The target was a plasmid stabilization system protein from Phaeobacter: MAYIRKETQKCLRVDYRITPVAVEDAIHAYLDEDELARLIATLVRDPTVGRKTDEDYHHVAGDLTLRYRIHQASPDLMMVYVLRIHRRQPAPRFGGRMAQGARVVRDLALDVVKSRIAALLKEGN

The starting nanobody, numbered sequentially along its chain, was: EVQLVESGGGLVKPGGSLRLSCAASGRTSSIFYMAWFRQAPGKEREFVSAIYRSGNTEYADSVKGRFTISRDNAKNSLYLQMNSLRAEDTAVYYCAAATMFSGSFLEEFFDYWGQGTLVTVSS

The two are predicted to dock like this:
């Protein structure tokens, strides 16, 4: 789905893509669908929110860093490519064993992530 | 690389049913979702349905309730069950596969395409 940022970049739509490596990164960083959706929505609202180093941007959110790239796909479409997701200080997970916690290593429901991103962008947050 | 081969197209009367198949081969483990697109004569190619690795599905409004996308992971095959067919469903149907998760189902976001299979719905 193409999203239009109103009034700050007229006639510019922003869409996103997430690499397979970044999806695996998100899983291994124990992100759930809501957390991933919030991170992506932030990048879609303002692709320049991160700090640029070379060709990539880095957005820090708490102990997470998202590495991404911006690409102007057409005069009216900007793409955000999420390349990597890193949790800066992972701790051993002994007290919240994976079988009991909501943040155990599990696959992400990507259709839910997409739905959540769309809802967040509609809210304007 | 991934190769996609569609089959199952043909001539069917309005109200009839048809099942399309798409056989995928090659490096299929990299596929995030597969989709059906269609192109009617004189029109642009349009999204029909998609299925994610999770098994969850999406449909264009024009086919909801009539078409069902499914897959068989053991056979690396994608299916489109088309029921209650109408003349406006006449088109070449294409199987497509994407290797990245994207915010929309634009045809340029799909990396691999089949050759297409013709479905004709007519009296």

All structures and outcomes here were computed predictions, and none was checked by experiment.

Swapping in Y52H, in CDR2, left the nanobody a weaker predicted binder. Tyr52 had rested against the target's helical Leu110 and Asp111, whereas histidine reached only Leu110. The smaller ring probably covered too little of that surface.

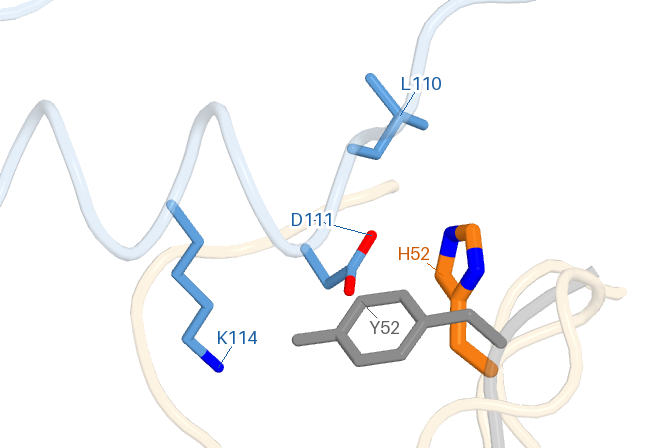
Y52H beside target Leu110, Asp111 and Lys114, with the old side chain gray, the new one orange and target residues blue. Only one of the repeated predictions is pictured each time, with dashes for its possible hydrogen bonds; the text counts only contacts that most of the models share.

The prediction for G103T, in CDR3, placed it far below the starting design. Gly103 had made a main-chain hydrogen bond with Tyr16 on a target strand, and the mutant could not be placed reliably. Such close backbone pairing may leave little room for a side chain.

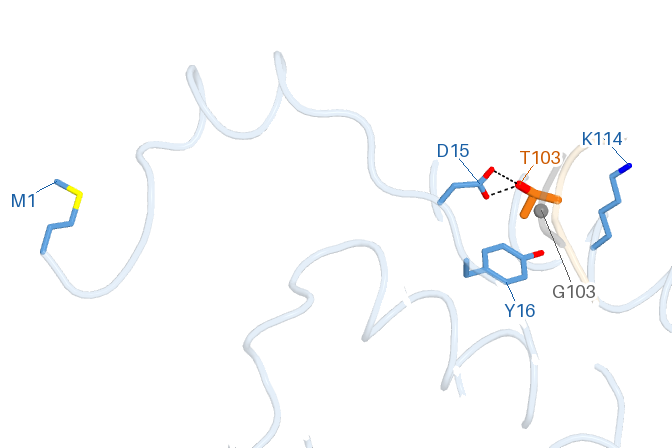
G103T with target Asp15, Tyr16 and Lys114.

F109E, also in CDR3, was predicted to come out far behind the start. Phe109 had lain against target Arg17 and Met79, with a backbone hydrogen bond to Arg17. With glutamate, no convincing complex formed. An acid might seem a natural partner for arginine, but nearby target Asp15 could have repelled it.

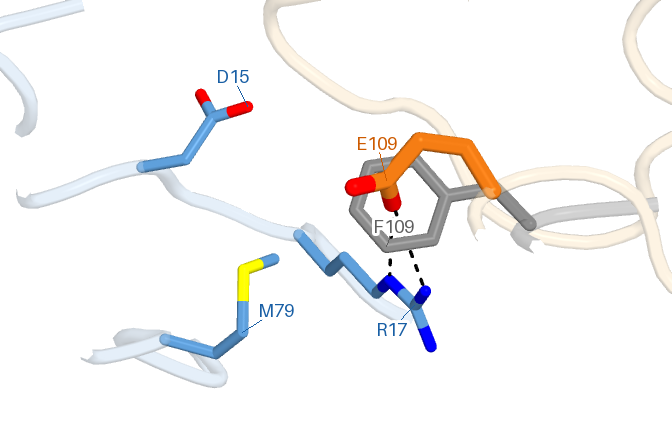
F109E with target Asp15, Arg17 and Met79.

Introducing S104W and F109Y together made for a much weaker modelled binder. Binder Ser104 had hydrogen-bonded to target Asp15, and the mutant had no dependable binding mode. Tryptophan may have crowded a small polar site, although its effect could not be separated from the tyrosine's.

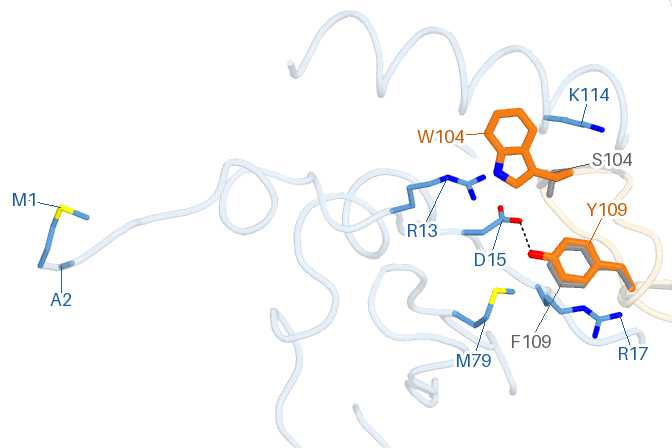
S104W and F109Y with target Asp15, Arg17 and Met79.

The calculation put Y52N below the start. Asparagine hydrogen-bonded to target Asp111 but gave up the ring's packing there and on Leu110, while binder Phe32 lost touch with target Val23. As with histidine, a smaller polar group seemed a poor substitute for tyrosine's broad face.

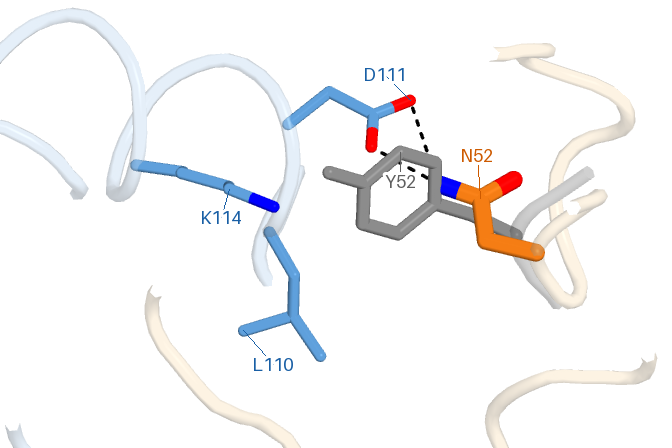
Y52N with target Leu110, Asp111 and Lys114.

When modelled, F109N came out ahead of the start and became the current lead. Asparagine traded the ring's packing on target Arg17 and Met79 for a side-chain hydrogen bond to Arg17, although binder Ser102 lost its own bond to that arginine. A neutral amide plausibly suited this charged patch without the repulsion that glutamate risked.

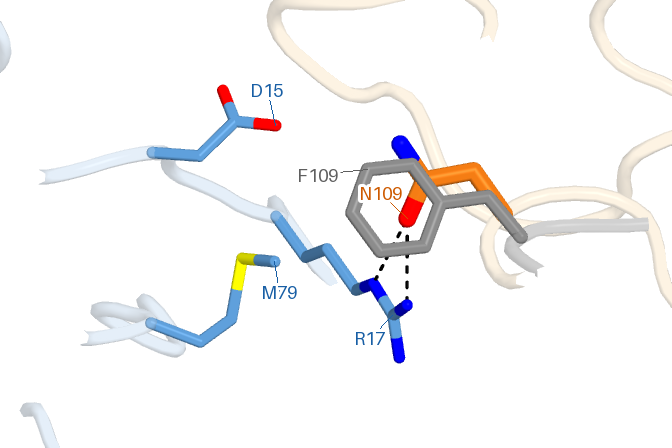
F109N with target Asp15, Arg17 and Met79.

Adding S102M and G103K to that lead greatly weakened predicted binding. Ser102 had only grazed the target, but the Gly103 backbone had bonded to target Asp15 and Tyr16. The mutant found no reliable orientation. Losing glycine was the likelier cause, given G103T, though methionine may have contributed.

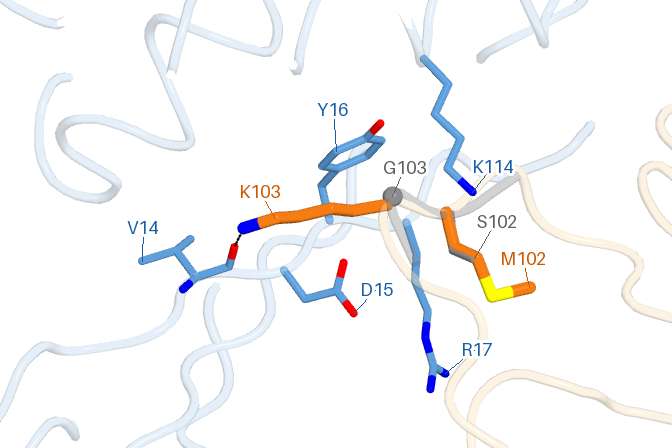
S102M and G103K with target Asp15, Tyr16, Arg17 and Lys114.

Modelling placed E58Q with F101Y below the current lead. In CDR2, glutamine gave up Glu58's salt bridge to target Lys114. In CDR3, Tyr101 kept the backbone pairing with target Ile18 and most of its packing, but no longer packed against Lys114, and it hydrogen-bonded to the backbone of Leu110 and Lys114. Either the lost charge or a hydroxyl in a greasy site could have been responsible.

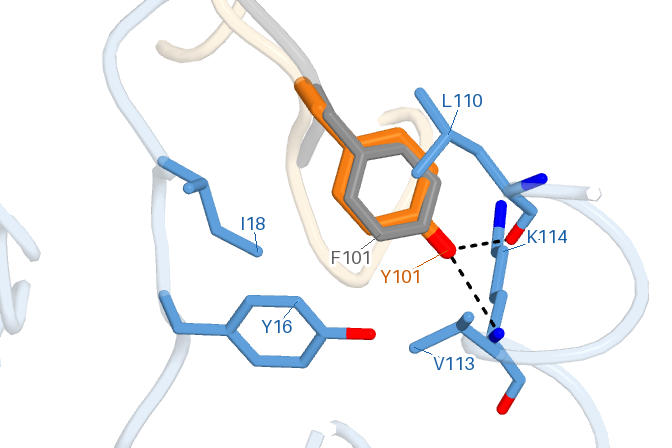
F101Y with target Tyr16, Ile18, Leu110, Val113 and Lys114.

F32V with S102F finished far behind the current lead in the prediction. Phe32, in CDR1, had covered target Val23 and Leu110, while Ser102 had skimmed target Tyr16, Arg17 and Lys114. No trustworthy complex emerged, so lost hydrophobic contact could not be distinguished from crowding beside the strand.

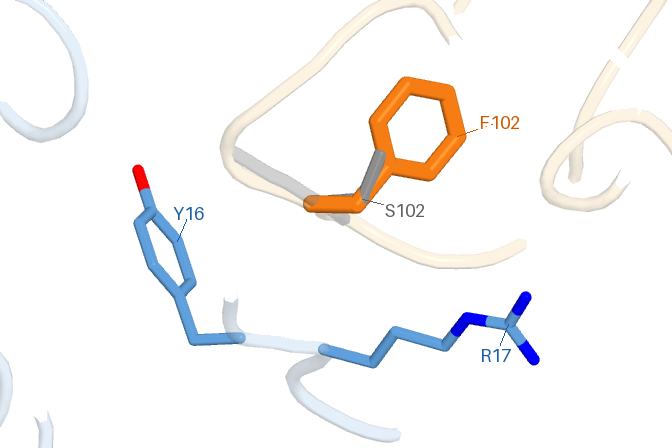
S102F with target Tyr16 and Arg17.

Swapping in N56S and T99V gave a stronger predicted binder, and both mutations were carried forward. Ser56, in CDR2, kept asparagine's hydrogen bond and packing with target Asp111. Val99, in CDR3, only brushed target Pro20, as threonine had, along with Arg17. Binder Ser102 regained its bond to Arg17, perhaps through a small loop adjustment, but neither mutation could be credited alone.

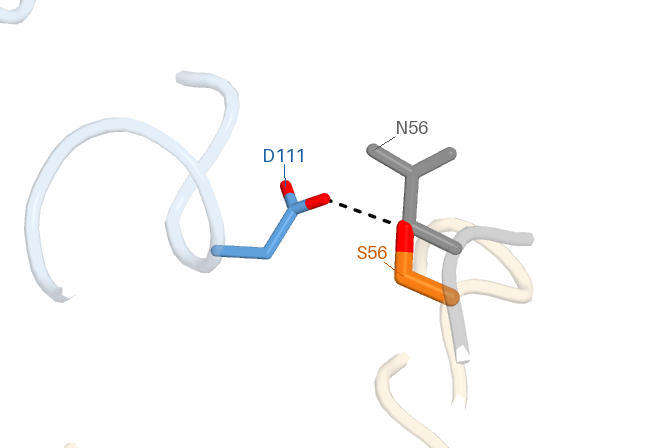
N56S with target Asp111.

The prediction set F32P level with the current lead, which was retained. Phe32 had spanned target Pro20, Val23 and Leu110, whereas proline scarcely reached Leu110. CDR3 contacts around target Asp15 and Arg17 rearranged, possibly in compensation. The ring at position 32 was apparently dispensable.

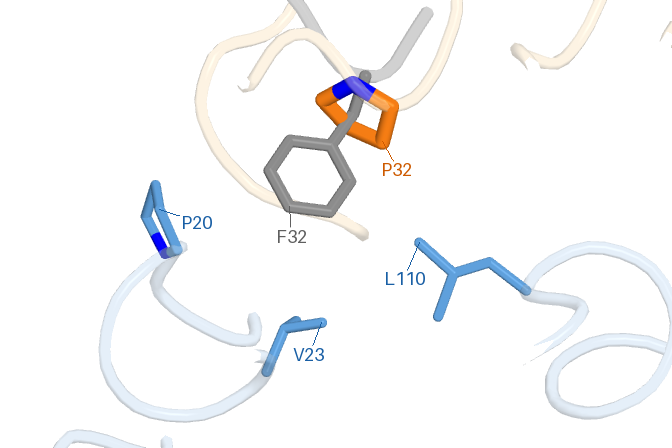
F32P with target Pro20, Val23 and Leu110.

S54N, in CDR2, came out about even with the current lead when modelled and was not kept. Asparagine turned a glancing contact with target Asp111 into a hydrogen bond, but binder Tyr52 stopped packing against target Lys114. The gain and loss may have cancelled.

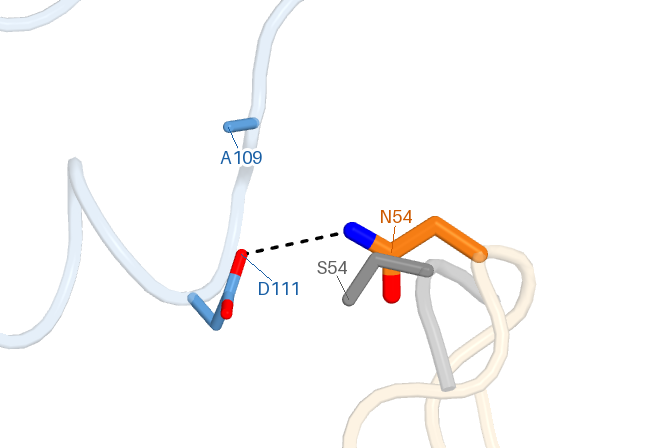
S54N with target Ala109 and Asp111.

Putting in N109W left a far weaker predicted binder. In the current lead, Asn109 hydrogen-bonded to target Asp15 and lay against Arg17. Tryptophan retained the Arg17 contacts and reached Met79, but lost the bond to Asp15. Binder Leu106 also left target Leu77, and the binder's own Asp111 lost its salt bridge to target Arg17, suggesting that the bulky ring displaced the loop.

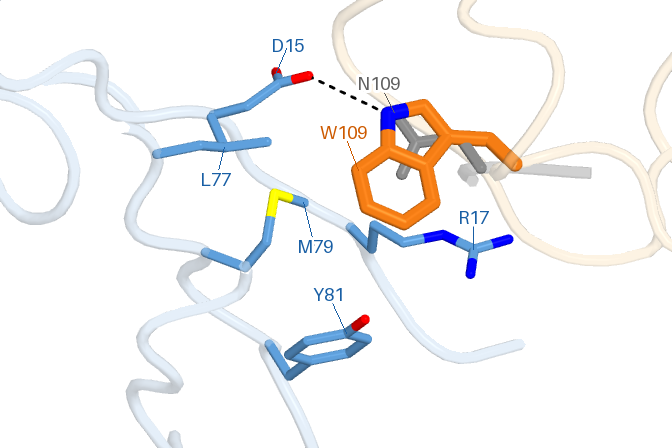
N109W with target Asp15, Arg17, Leu77 and Met79.

The calculation placed E108I, in CDR3, above the current lead, which it replaced. Glutamate had made only marginal contact with target Arg17 and Leu77, whereas isoleucine settled against Met79. A branched hydrocarbon probably matched this nonpolar strand surface better than a carboxylate did.

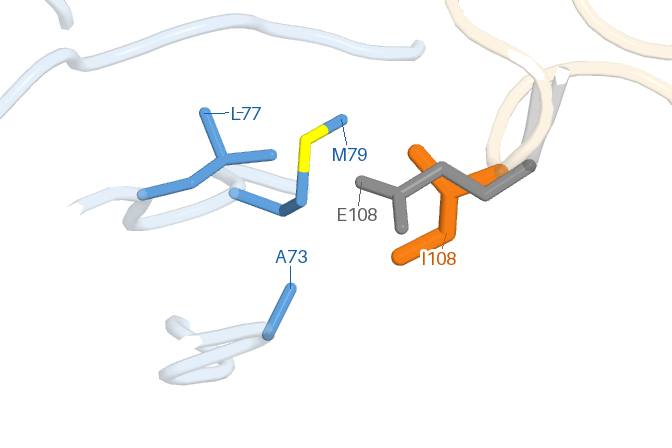
E108I with target Ala73, Leu77 and Met79.

G103H with I108R was predicted to fall far behind the new lead. His103 preserved the backbone bond to target Tyr16 and added contacts with Tyr16 and Lys114, while Arg108 lay on target Leu77 instead of Met79. Meanwhile, binder Ser102 and Asn109 lost their hydrogen bonds to target Arg17 and Asp15, respectively, and binder Leu106 came off Leu77. Either mutation could have disturbed the loop.

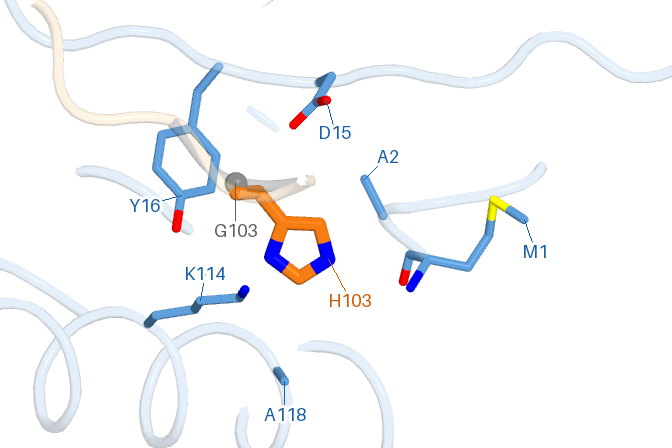
G103H with target Asp15, Tyr16 and Lys114.

Introducing R53S, in CDR2, left predicted binding about the same, so the current lead stood. Neither arginine nor serine touched the target consistently, which probably explained the indifference to size and charge.

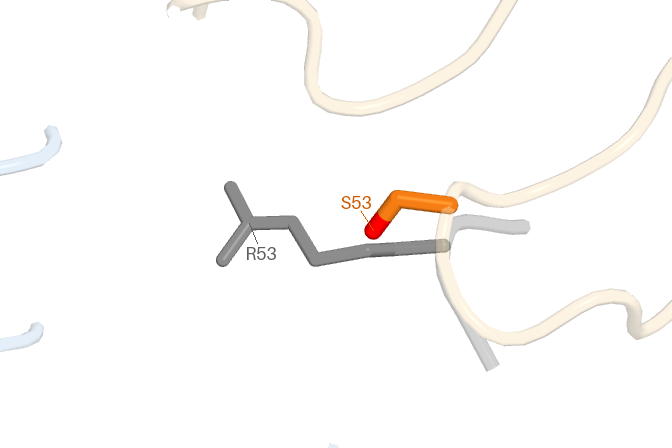
R53S, with no target residue close enough to be drawn.

Modelling put F32I with F101W below the current lead. Ile32 made none of Phe32's contacts. Trp101 held the backbone bond to target Ile18 and still met Leu110 and Lys114, but lost packing against Tyr16, Ile18 and Val113. Since proline had been tolerated at position 32, a poorly fitting tryptophan seemed the likelier cause, though it was never tried alone.

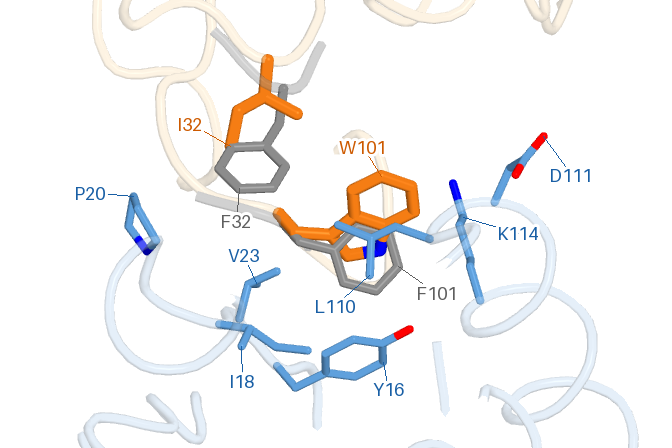
F32I and F101W with target Tyr16, Ile18, Pro20, Val23, Leu110 and Lys114.

N109D came out far behind the current lead in the prediction. Aspartate had nearly the same shape as asparagine, but replaced the hydrogen bond to target Asp15 with a close approach of like charges. Binder Tyr52 and Glu58 also lost their polar links to target Lys114. Together with F109E, this pointed to repulsion by Asp15.

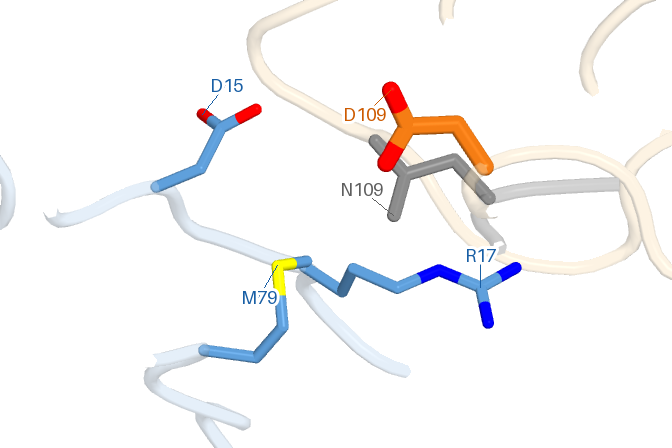
N109D with target Asp15, Arg17 and Met79.

The best design overall carried N56S, T99V, E108I and F109N, and was predicted to be far better than the start, with a confidently modelled interface: EVQLVESGGGLVKPGGSLRLSCAASGRTSSIFYMAWFRQAPGKEREFVSAIYRSGSTEYADSVKGRFTISRDNAKNSLYLQMNSLRAEDTAVYYCAAAVMFSGSFLEINFDYWGQGTLVTVSS

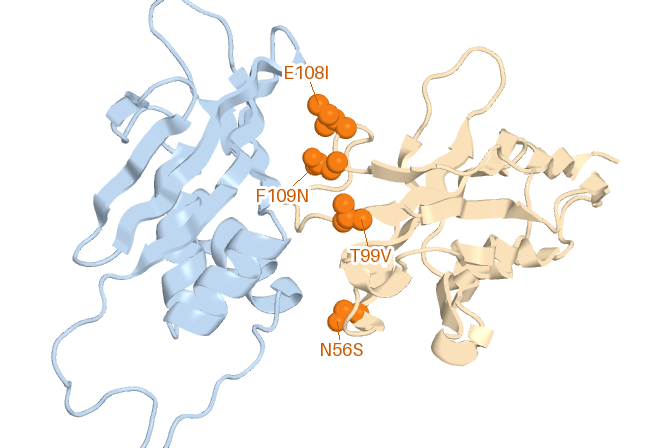
The final complex, with the target pale blue, the binder pale orange and the side chains from N56S, T99V, E108I and F109N as orange spheres.

The predictions favored a binder whose CDR3 paired with the target's strand, through the backbones of Phe101 and Gly103 to target Ile18 and Tyr16. Phenylalanine appeared to suit the hydrophobic site between strand and helix, and every mutant lacking Gly103 fared far worse. Small polar residues at binder positions 102, 104 and 109 served target Asp15 and Arg17, with neutral asparagine the best tried at 109 and binder Asp111 adding a salt bridge to Arg17. Nonpolar binder Met100, Leu106 and Ile108 covered target Tyr81, Leu77 and Met79, respectively.

Against the target's helical Asp111 and Lys114, the favored CDR2 offered tyrosine at 52, a small hydrogen-bonding residue at 56 and an acid at 58. Binder positions 32, 53 and 54 each tolerated a substitution. The predictions argued against an acid or tryptophan at 109 and smaller polar residues at 52. Less certainly, because those mutations came in pairs, they also argued against extra bulk at 101, 102 or 104, a neutral residue at 58 and a positive charge at 108.